Biochemist: What is the starting design, and how does it sit?

Structural biologist: It is an antibody Fv against a Mur ligase middle domain protein from Monoglobus. All structures and binding outcomes here are predictions, with no measurements behind them.

Biochemist: The target sequence is: MIRINNSLIINAESPNEIKNVIIDDLDIITCGLSLKSSVTASSIDDSGFLYCIQRGFSTCGSDEIILPQEFKIGWDKKAENIYPCLELVTLMLVSGKTPDEISENIYFYN

The starting heavy (HC) and light (LC) chains, each numbered sequentially, are: VH: EVQLVESGGNLVQPGGSLRLSCEVSGFSFSALYISWVRQAPGQGLEWLSIILNPTQKEYAESVKDRFTISRPDSKNTLYLQMNSLRAEDTGTYFCARAQHSFNDLLIVWGQGTTVTVSS VL: DIQMTQSPSSLSASVGDRVTITCQASQDIDDDLNWYQQKPGKAPKLLIYGADVLRTGVSSKFSGSGSGTHFTLTISSLQPEDIATYYCQQGYDDPLSFGGGTKVEIK

This is the structural model for those sequences.
Amino acid sequence: MIRINNSLIINAESPNEIKNVIIDDLDIITCGLSLKSSVTASSIDDSGFLYCIQRGFSTCGSDEIILPQEFKIGWDKKAENIYPCLELVTLMLVSGKTPDEISENIYFYN
Amino acid sequence: EVQLVESGGNLVQPGGSLRLSCEVSGFSFSALYISWVRQAPGQGLEWLSIILNPTQKEYAESVKDRFTISRPDSKNTLYLQMNSLRAEDTGTYFCARAQHSFNDLLIVWGQGTTVTVSS
Amino acid sequence: DIQMTQSPSSLSASVGDRVTITCQASQDIDDDLNWYQQKPGKAPKLLIYGADVLRTGVSSKFSGSGSGTHFTLTISSLQPEDIATYYCQQGYDDPLSFGGGTKVEIK
């Protein structure tokens, strides 16, 4: 799990992260493969995946909420574990990078 | 700590309307998920509505055509607009900070505001 | 929708007694079960989430257990300040739903 300011980015399928989450005064952003997670991935193949925001969350350095949307992320090959990729993209969004900046400039080597 | 204070509860006639307010103090309000829950006198708790952001709102079937949750001004205040009120809408109304991304739950509750719908 | 059945609906126990409250879900909800305490005239207060995780600042005399469909809340030694109604609530699927509550009193 990753904490940035008042946000906590967690892997919703990790029992240890879920059990250890402190829910007070933190905005919880979940990375998962279910419809309930804040963010998920779809269209996963050897060239990349579609990063999907299913629940809006706040971005660091602004009072604005990033709303549900999707954008492509590229990689050299399909990751065995996609959760680090989801968490890193989520961290970049919360840190103030835009979807266009991330989609154009981030590429994972797995 | 986030604190929530409800207001606007009153006596109203059946078929009438009422707008409740939930004033939130603390930081990062724009990202907070806020839910409304009611409790009829001597009864249990009933979830009514949640707002995740201005475009994502959910309602219980019992109220979805009559109640509207909103955060129109990016202020620290949320509203529950209640229309076509019925006697069964009588109760104490709480707003609460919600978690709604895994194991949905209500972290912090206001003290409630009382609505009475009576002839 | 998921129905939550809580028992007993009320109980009366002596100071110092161990009290157990049960909650049954109409379907498997994993461990997505939360417990609230509502003292008379007050708002509910979250005690336990995820079936067995004690919220920060809640007394360790409260404990929760269970998974799937059967859950329990235990008060290890009942005291006058524990007079309240206790609610379970499933967080697994929409809409959120609560048990009917258990009113706890002192004899």
């Amino acid at each position: 799990m990753i904490r940035i300011n008042n946000s906590l980015i967690i892997n919703a399928e990790s029992p240890n992260e879920i059990k250890n989450v402190i829910i007070d005064d933190l905005d919880i952003i979940t990375c998962g493969l279910s419809l309930k997670s804040s963010v998920t991935a779809s269209s996963i193949d050897d060239s990349g995946f579609l990063y999907c925001i299913q629940r809006g969350f706040s971005t660091c350095g602004s009072d604005e909420i990033i709303l549900p949307q999707e954008f492509k992320i590229g990689w050299d090959k399909k990751a065995e574990n996609i959760y680090p990729c989801l968490e890193l993209v989520t961290l970049m969004l919360v840190s103030g990078k835009t979807p266009d900046e991330i989609s154009e400039n981030i590429y994972f080597y797995n | 700590e986030v604190q929530l204070v409800e207001s606007g509860g009153n006596l109203v006639q059946p078929g009438g309307s009422l707008r409740l307010s939930c004033e939130v103090s603390g930081f990062s309000f724009s990202a907070l998920y806020i839910s409304w829950v009611r409790q009829a006198p001597g009864q249990g708790l009933e979830w009514l509505s949640i707002i995740l952001n201005p475009t994502q709102k959910e309602y219980a079937e019992s109220v979805k055509d009559r109640f509207t949750i909103s955060r129109p001004d990016s202020k620290n205040t949320l509203y529950l607009q209640m229309n076509s009120l019925r006697a069964e809408d009588t109760g104490t109304y709480f707003c609460a900070r919600a978690q709604h991304s895994f194991n949905d739950l209500l972290i912090v509750w206001g003290q409630g505001t009382t609505v009475t719908v009576s002839s | 929708d998921i129905q939550m059945t809580q028992s007993p609906s009320s109980l009366s126990a002596s100071v110092g007694d161990r009290v157990t409250i049960t909650c049954q879900a109409s379907q498997d909800i994993d461990d997505d079960l939360n417990w609230y305490q509502q003292k008379p005239g007050k708002a509910p207060k979250l005690l336990i989430y995820g079936a067995d995780v004690l919220r920060t600042g809640v007394s360790s005399k409260f404990s929760g257990s269970g998974s799937g469909t059967h859950f329990t809340l235990t008060i290890s030694s009942l005291q006058p300040e524990d007079i309240a109604t206790y609610y379970c609530q499933q967080g697994y699927d929409d809409p959120l739903s609560f048990g009917g509550g258990t009113k706890v009193e002192i004899k």

Structural biologist: HC Phe102 in CDR-H3 rests on target Ile10, Ile18, Val21, Ile28 and Thr30. CDR-H1 and CDR-H2 cover the target from Gln54 to Pro68, while the LC reaches target Val21, Ile23, Asp24 and Lys36.

Biochemist: The first step combines HC p.Tyr33Phe, p.Asp104Ser and p.Ile107Val. Tyr33 hydrogen-bonds to the target Gly56 backbone, Asp104 pairs with target Lys36, and Ile107 packs against target Ile23. What happens?

Structural biologist: The trio underperforms the start in silico. All three replacements only graze the target. Losing a hydroxyl, a charge and some bulk could each contribute.

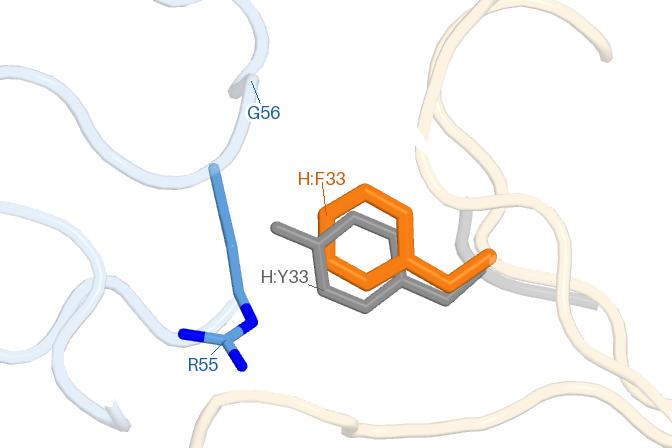
HC p.Tyr33Phe near target Arg55 and Gly56, with the old side chain gray, the new one orange and target residues blue. Dashes in these pictures mark polar contacts in a single prediction; the text follows the consensus of the predictions, so the two can differ.

Biochemist: What about HC p.Ser30Tyr, where serine hydrogen-bonds to the target Asp63 backbone?

Structural biologist: The prediction is about level, so the start remains the current lead. Tyrosine lies against target Ile65, apparently trading a polar contact for comparable packing.

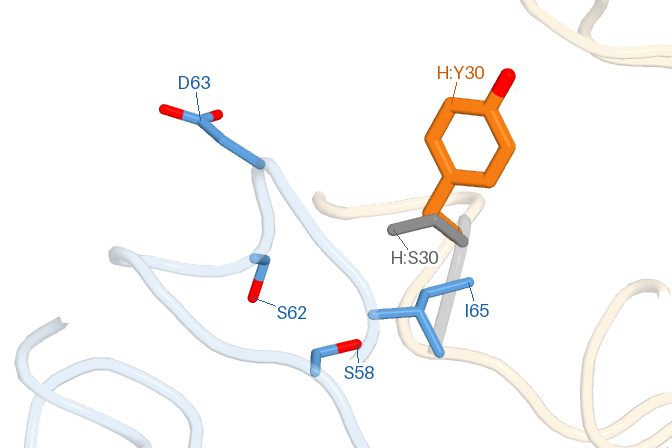
HC p.Ser30Tyr with target Ser58, Ser62, Asp63 and Ile65.

Biochemist: LC Asp52 in CDR-L2 only brushes target Lys19. How does p.Asp52Tyr fare?

Structural biologist: It is predicted to be harmless, but is not kept. The ring packs along that lysine, perhaps just offsetting the lost charge attraction.

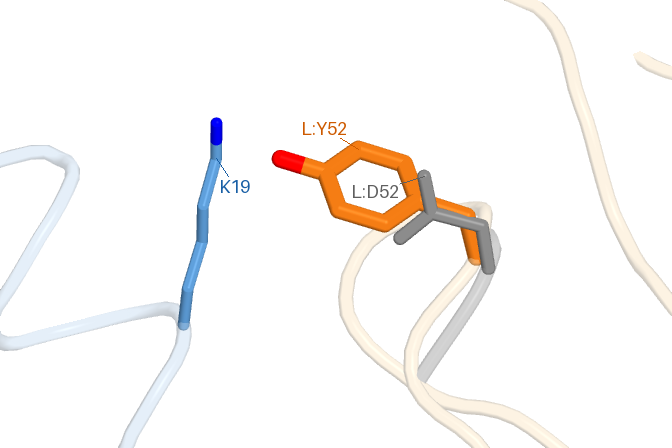
LC p.Asp52Tyr beside target Lys19.

Biochemist: Take HC p.Gln99Arg and p.Ser101Asp with LC p.Asp93Gly. Gln99 skims target Ile23 and Ile28, Ser101 packs and backbone-bonds with target Thr30, and Asp93 grazes target Lys36.

Structural biologist: Together they come out behind in the prediction. HC Arg99 bonds to the backbone of target Ile23 and Leu26, HC Asp101 bonds to target Ser38, and LC Gly93 makes no lasting contact. HC Phe102 loses much of its packing, which the new bonds may not repay.

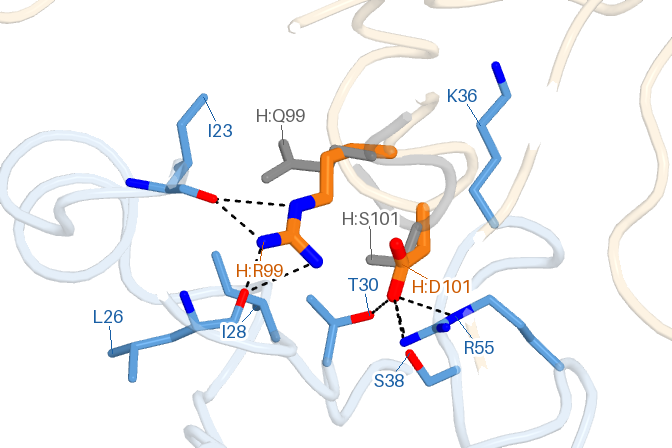
HC p.Ser101Asp and p.Gln99Arg with target Ile23, Leu26, Thr30 and Ser38.

Biochemist: LC Arg55 forms a salt bridge with target Asp24. What does p.Arg55His do?

Structural biologist: Predicted binding hardly moves, and arginine stays. Histidine hydrogen-bonds to the same aspartate while bonds elsewhere come and go, so the salt bridge seems replaceable.

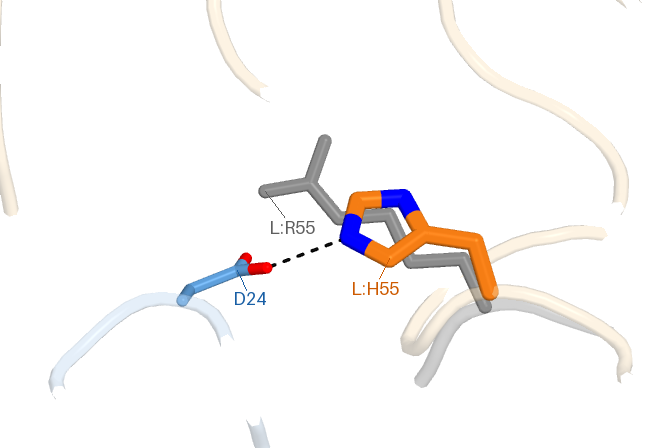
LC p.Arg55His beside target Asp24.

Biochemist: And HC p.Leu105Ile, where leucine just reaches target Ile23?

Structural biologist: It ties with the current lead in silico and is set aside. Isoleucine packs against target Ile23, but HC Phe102 loses target Ile10, possibly cancelling the gain.

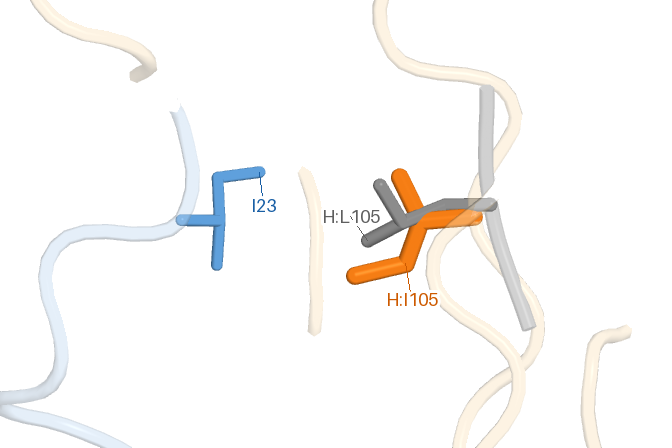
HC p.Leu105Ile beside target Ile23.

Biochemist: HC Leu52 in CDR-H2 leans on target Arg55. What comes of p.Leu52Tyr?

Structural biologist: This variant is expected to be a far weaker binder. No reliable binding arrangement emerges, so I can only suspect that the ring is too bulky here.

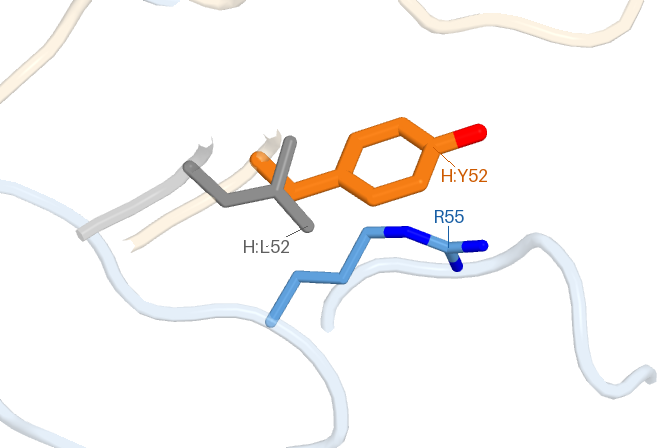
HC p.Leu52Tyr beside target Arg55.

Biochemist: Nearby, HC Thr55 has slight contact with target Leu67. How about p.Thr55Leu?

Structural biologist: The computed result is essentially unchanged, so threonine stays. The leucines pack together, but HC Phe102 again loses target Ile10, which may offset that.

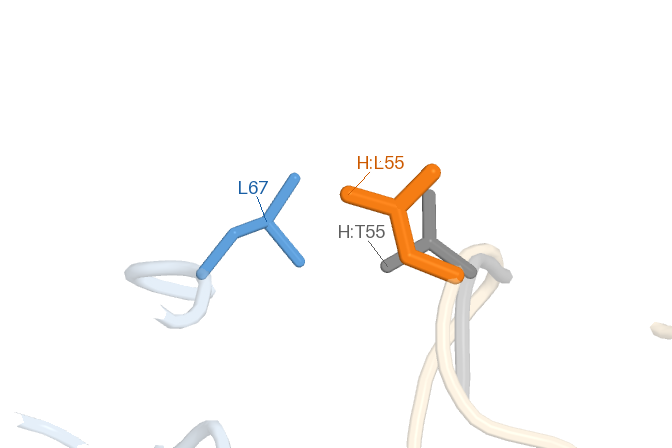
HC p.Thr55Leu beside target Leu67.

Biochemist: Consider HC p.Phe102Tyr and p.Asn103Val with LC p.Tyr49His. Phe102 occupies its hydrophobic patch, Asn103 grazes target Lys36, and framework Tyr49 bonds to the target Val21 backbone and packs against target Ile23.

Structural biologist: The set is predicted to be harmful, and its placement is too uncertain to read contacts. A hydroxyl among hydrophobic side chains could be costly, but any of the substitutions might be responsible.

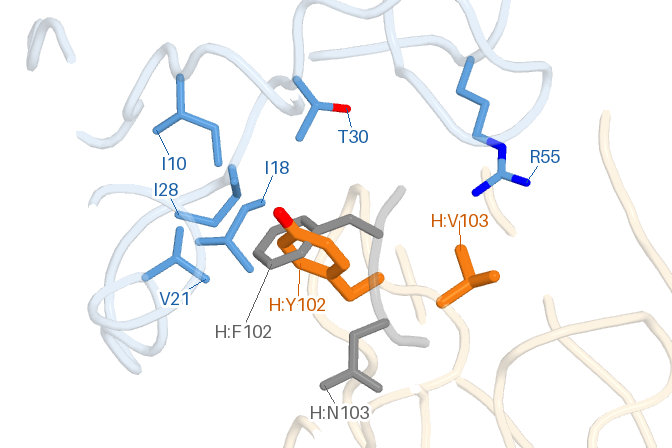
HC p.Phe102Tyr and p.Asn103Val with target Ile10, Ile18, Val21, Ile28 and Thr30.

Biochemist: What about HC p.Ser101Thr alone, at the serine lying against target Thr30?

Structural biologist: It outperforms the start in silico and becomes the current lead. Threonine keeps the packing, though the backbone bond drops out and HC Ile107 loosens from target Ile23. The contacts don't explain the gain; the added methyl may suit these largely hydrophobic surroundings.

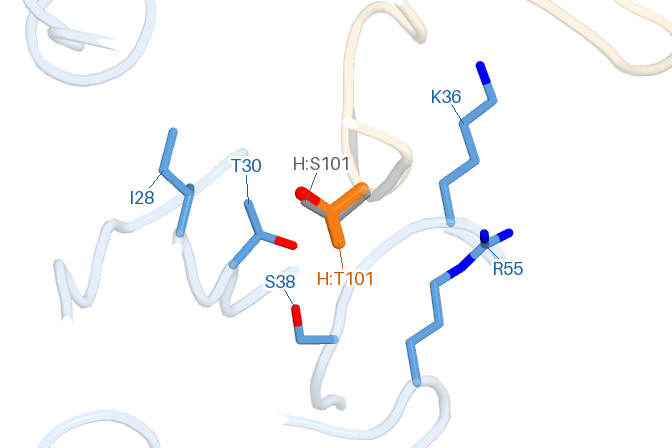
HC p.Ser101Thr with target Ile28, Thr30 and Ser38.

Biochemist: HC Phe102 now touches target Ile18, Val21, Ile28 and Thr30. How does p.Phe102Leu compare?

Structural biologist: It scores below the current lead in the prediction. Leucine keeps target Ile18 and reaches target Ile23 but gives up the rest, probably because it cannot span the patch as the ring does.

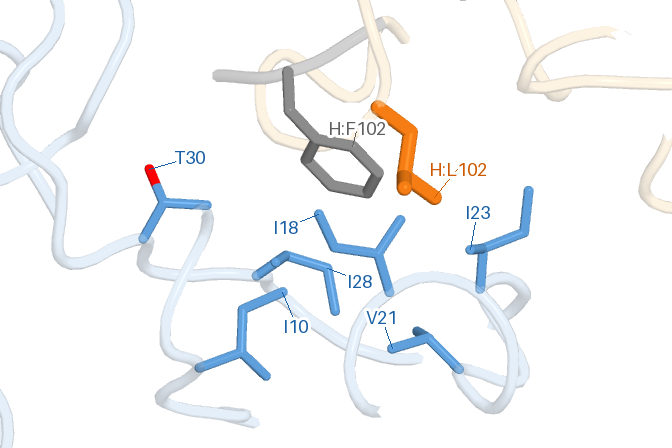
HC p.Phe102Leu with target Ile18, Val21, Ile23, Ile28 and Thr30.

Biochemist: And HC p.Ile107Leu, with that isoleucine now only skimming target Ile23?

Structural biologist: A weaker binder is expected. Leucine packs against target Ile23 and Asp24, so the contacts offer no explanation. Isoleucine's particular shape may support the base of CDR-H3.

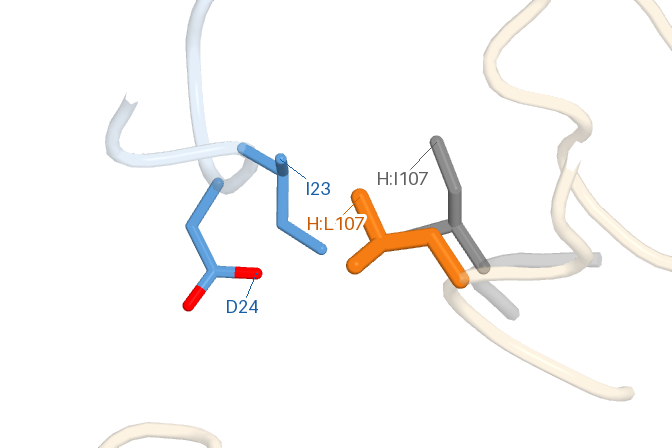
HC p.Ile107Leu with target Ile23 and Asp24.

Biochemist: LC Thr56 lightly touches target Asp24. What does p.Thr56Lys bring?

Structural biologist: The prediction is a draw, and it is not adopted. Despite the opposite charge nearby, lysine finds no steady partner, perhaps staying in solvent.

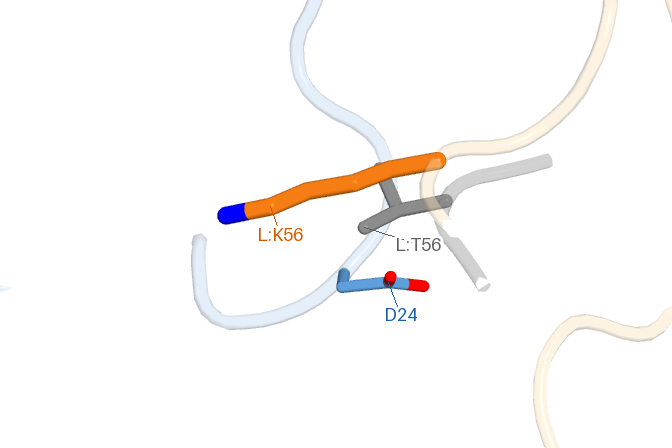
LC p.Thr56Lys near target Asp24.

Biochemist: Now take HC p.Phe27Thr with LC p.Tyr49Arg and p.Tyr92Asp. Phe27 packs against target Asp25, Tyr49 holds target Val21 and Ile23, and Tyr92 bonds through its backbone to target Lys36.

Structural biologist: This combination comes out ahead in the prediction and becomes the current lead. HC Thr27 lets go of the target, while LC Asp92 keeps the backbone bond. LC Arg49 preserves the tyrosine's contacts and adds a bond to the target Ile18 backbone, plausibly capping that helix. HC Thr101 and Phe102 also gain packing. No substitution can be credited alone.

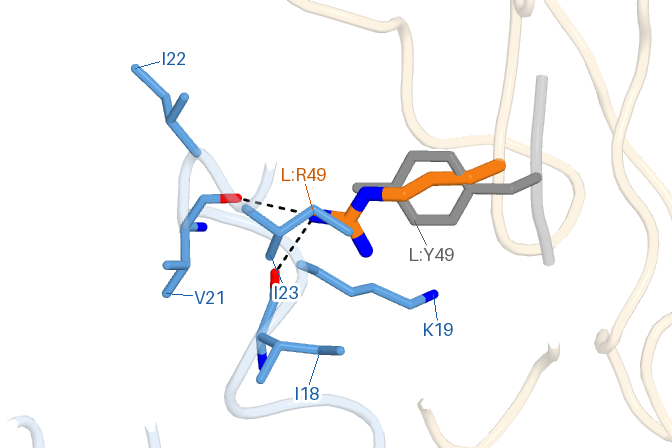
LC p.Tyr49Arg with target Ile18, Val21 and Ile23.

Biochemist: What of HC p.Gln56Tyr and p.Gln99Val with LC p.Gly91Glu? Gln56 bonds to the backbone of target Gln54 and Gly56 and packs against target Pro68. Gln99 now bonds to the backbone of target Ile23 and Leu26, and Gly91 backbone-bonds to target Lys36.

Structural biologist: They underperform badly in silico. HC Tyr56 turns to target Arg55, HC Val99 merely packs against target Ile28, and LC Glu91 has no stable contact. Losing those backbone bonds together is the likely cost.

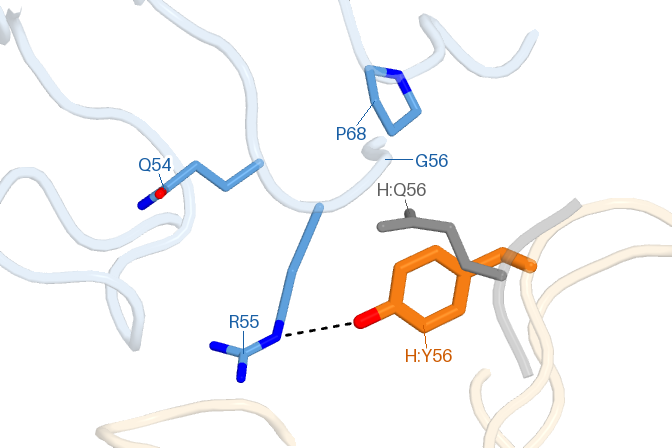
HC p.Gln56Tyr with target Gln54, Arg55, Gly56 and Pro68.

Biochemist: HC Asp104 now forms its salt bridge with target Arg55. How does p.Asp104Leu do?

Structural biologist: It is predicted to be helpful and is carried forward. Leucine has no steady target contact, but LC Asp92 gains a salt bridge with target Lys36 and HC Phe102 reaches target Ser37, while HC His100 and LC Gly91 lose hydrogen bonds. The benefit seems indirect, perhaps from relieving repulsion between the binder's aspartates. Serine here accompanied other substitutions before LC Asp92 existed, so it is no clean comparison.

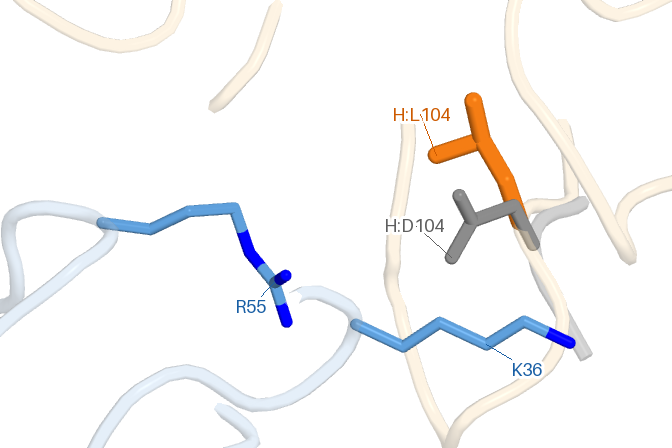
HC p.Asp104Leu with target Lys36 and Arg55.

Biochemist: Which design is best overall?

Structural biologist: The one carrying HC p.Phe27Thr, p.Ser101Thr and p.Asp104Leu with LC p.Tyr49Arg and p.Tyr92Asp. It is expected to be a far stronger binder than the start, and its modelled interface is confident.

Its sequences are: VH: EVQLVESGGNLVQPGGSLRLSCEVSGTSFSALYISWVRQAPGQGLEWLSIILNPTQKEYAESVKDRFTISRPDSKNTLYLQMNSLRAEDTGTYFCARAQHTFNLLLIVWGQGTTVTVSS VL: DIQMTQSPSSLSASVGDRVTITCQASQDIDDDLNWYQQKPGKAPKLLIRGADVLRTGVSSKFSGSGSGTHFTLTISSLQPEDIATYYCQQGDDDPLSFGGGTKVEIK

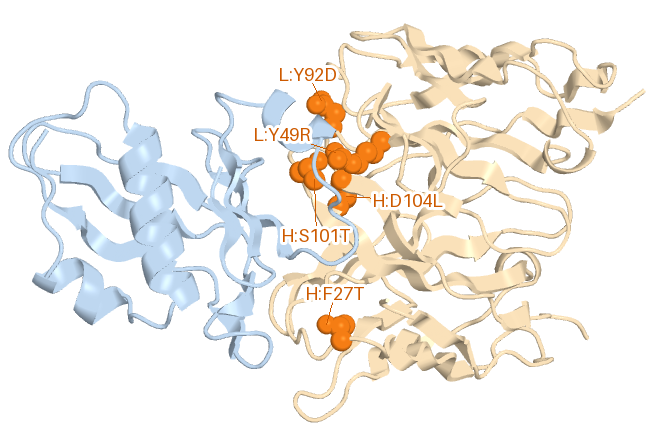
The final complex, target pale blue and binder pale orange, with side chains that differ from the start as orange spheres.

Biochemist: So what does this target want from a binder?

Structural biologist: The predictions favor a hydrophobic CDR-H3 tip, with HC Phe102 ending up against target Ile10, Asn11, Ala12, Thr30 and Ser37, and HC Thr101 against target Ile18 and Ile28. Around it they appear to favor side chains that bond to exposed target backbone: HC Tyr33, Gln56, Arg97 and Gln99, and LC Arg49, though none is tested alone. In the final model, LC Asp31 and Asp52 meet target Lys19, LC Arg55 meets target Asp24, and LC Asp92 meets target Lys36. In that setting, leucine is preferred to aspartate at HC 104.

They argue against tyrosine at HC 52, leucine at HC 102 or 107, and removing several backbone-binding side chains at once. Extra packing at HC 30, 55 and 105 or LC 52 brings no predicted gain.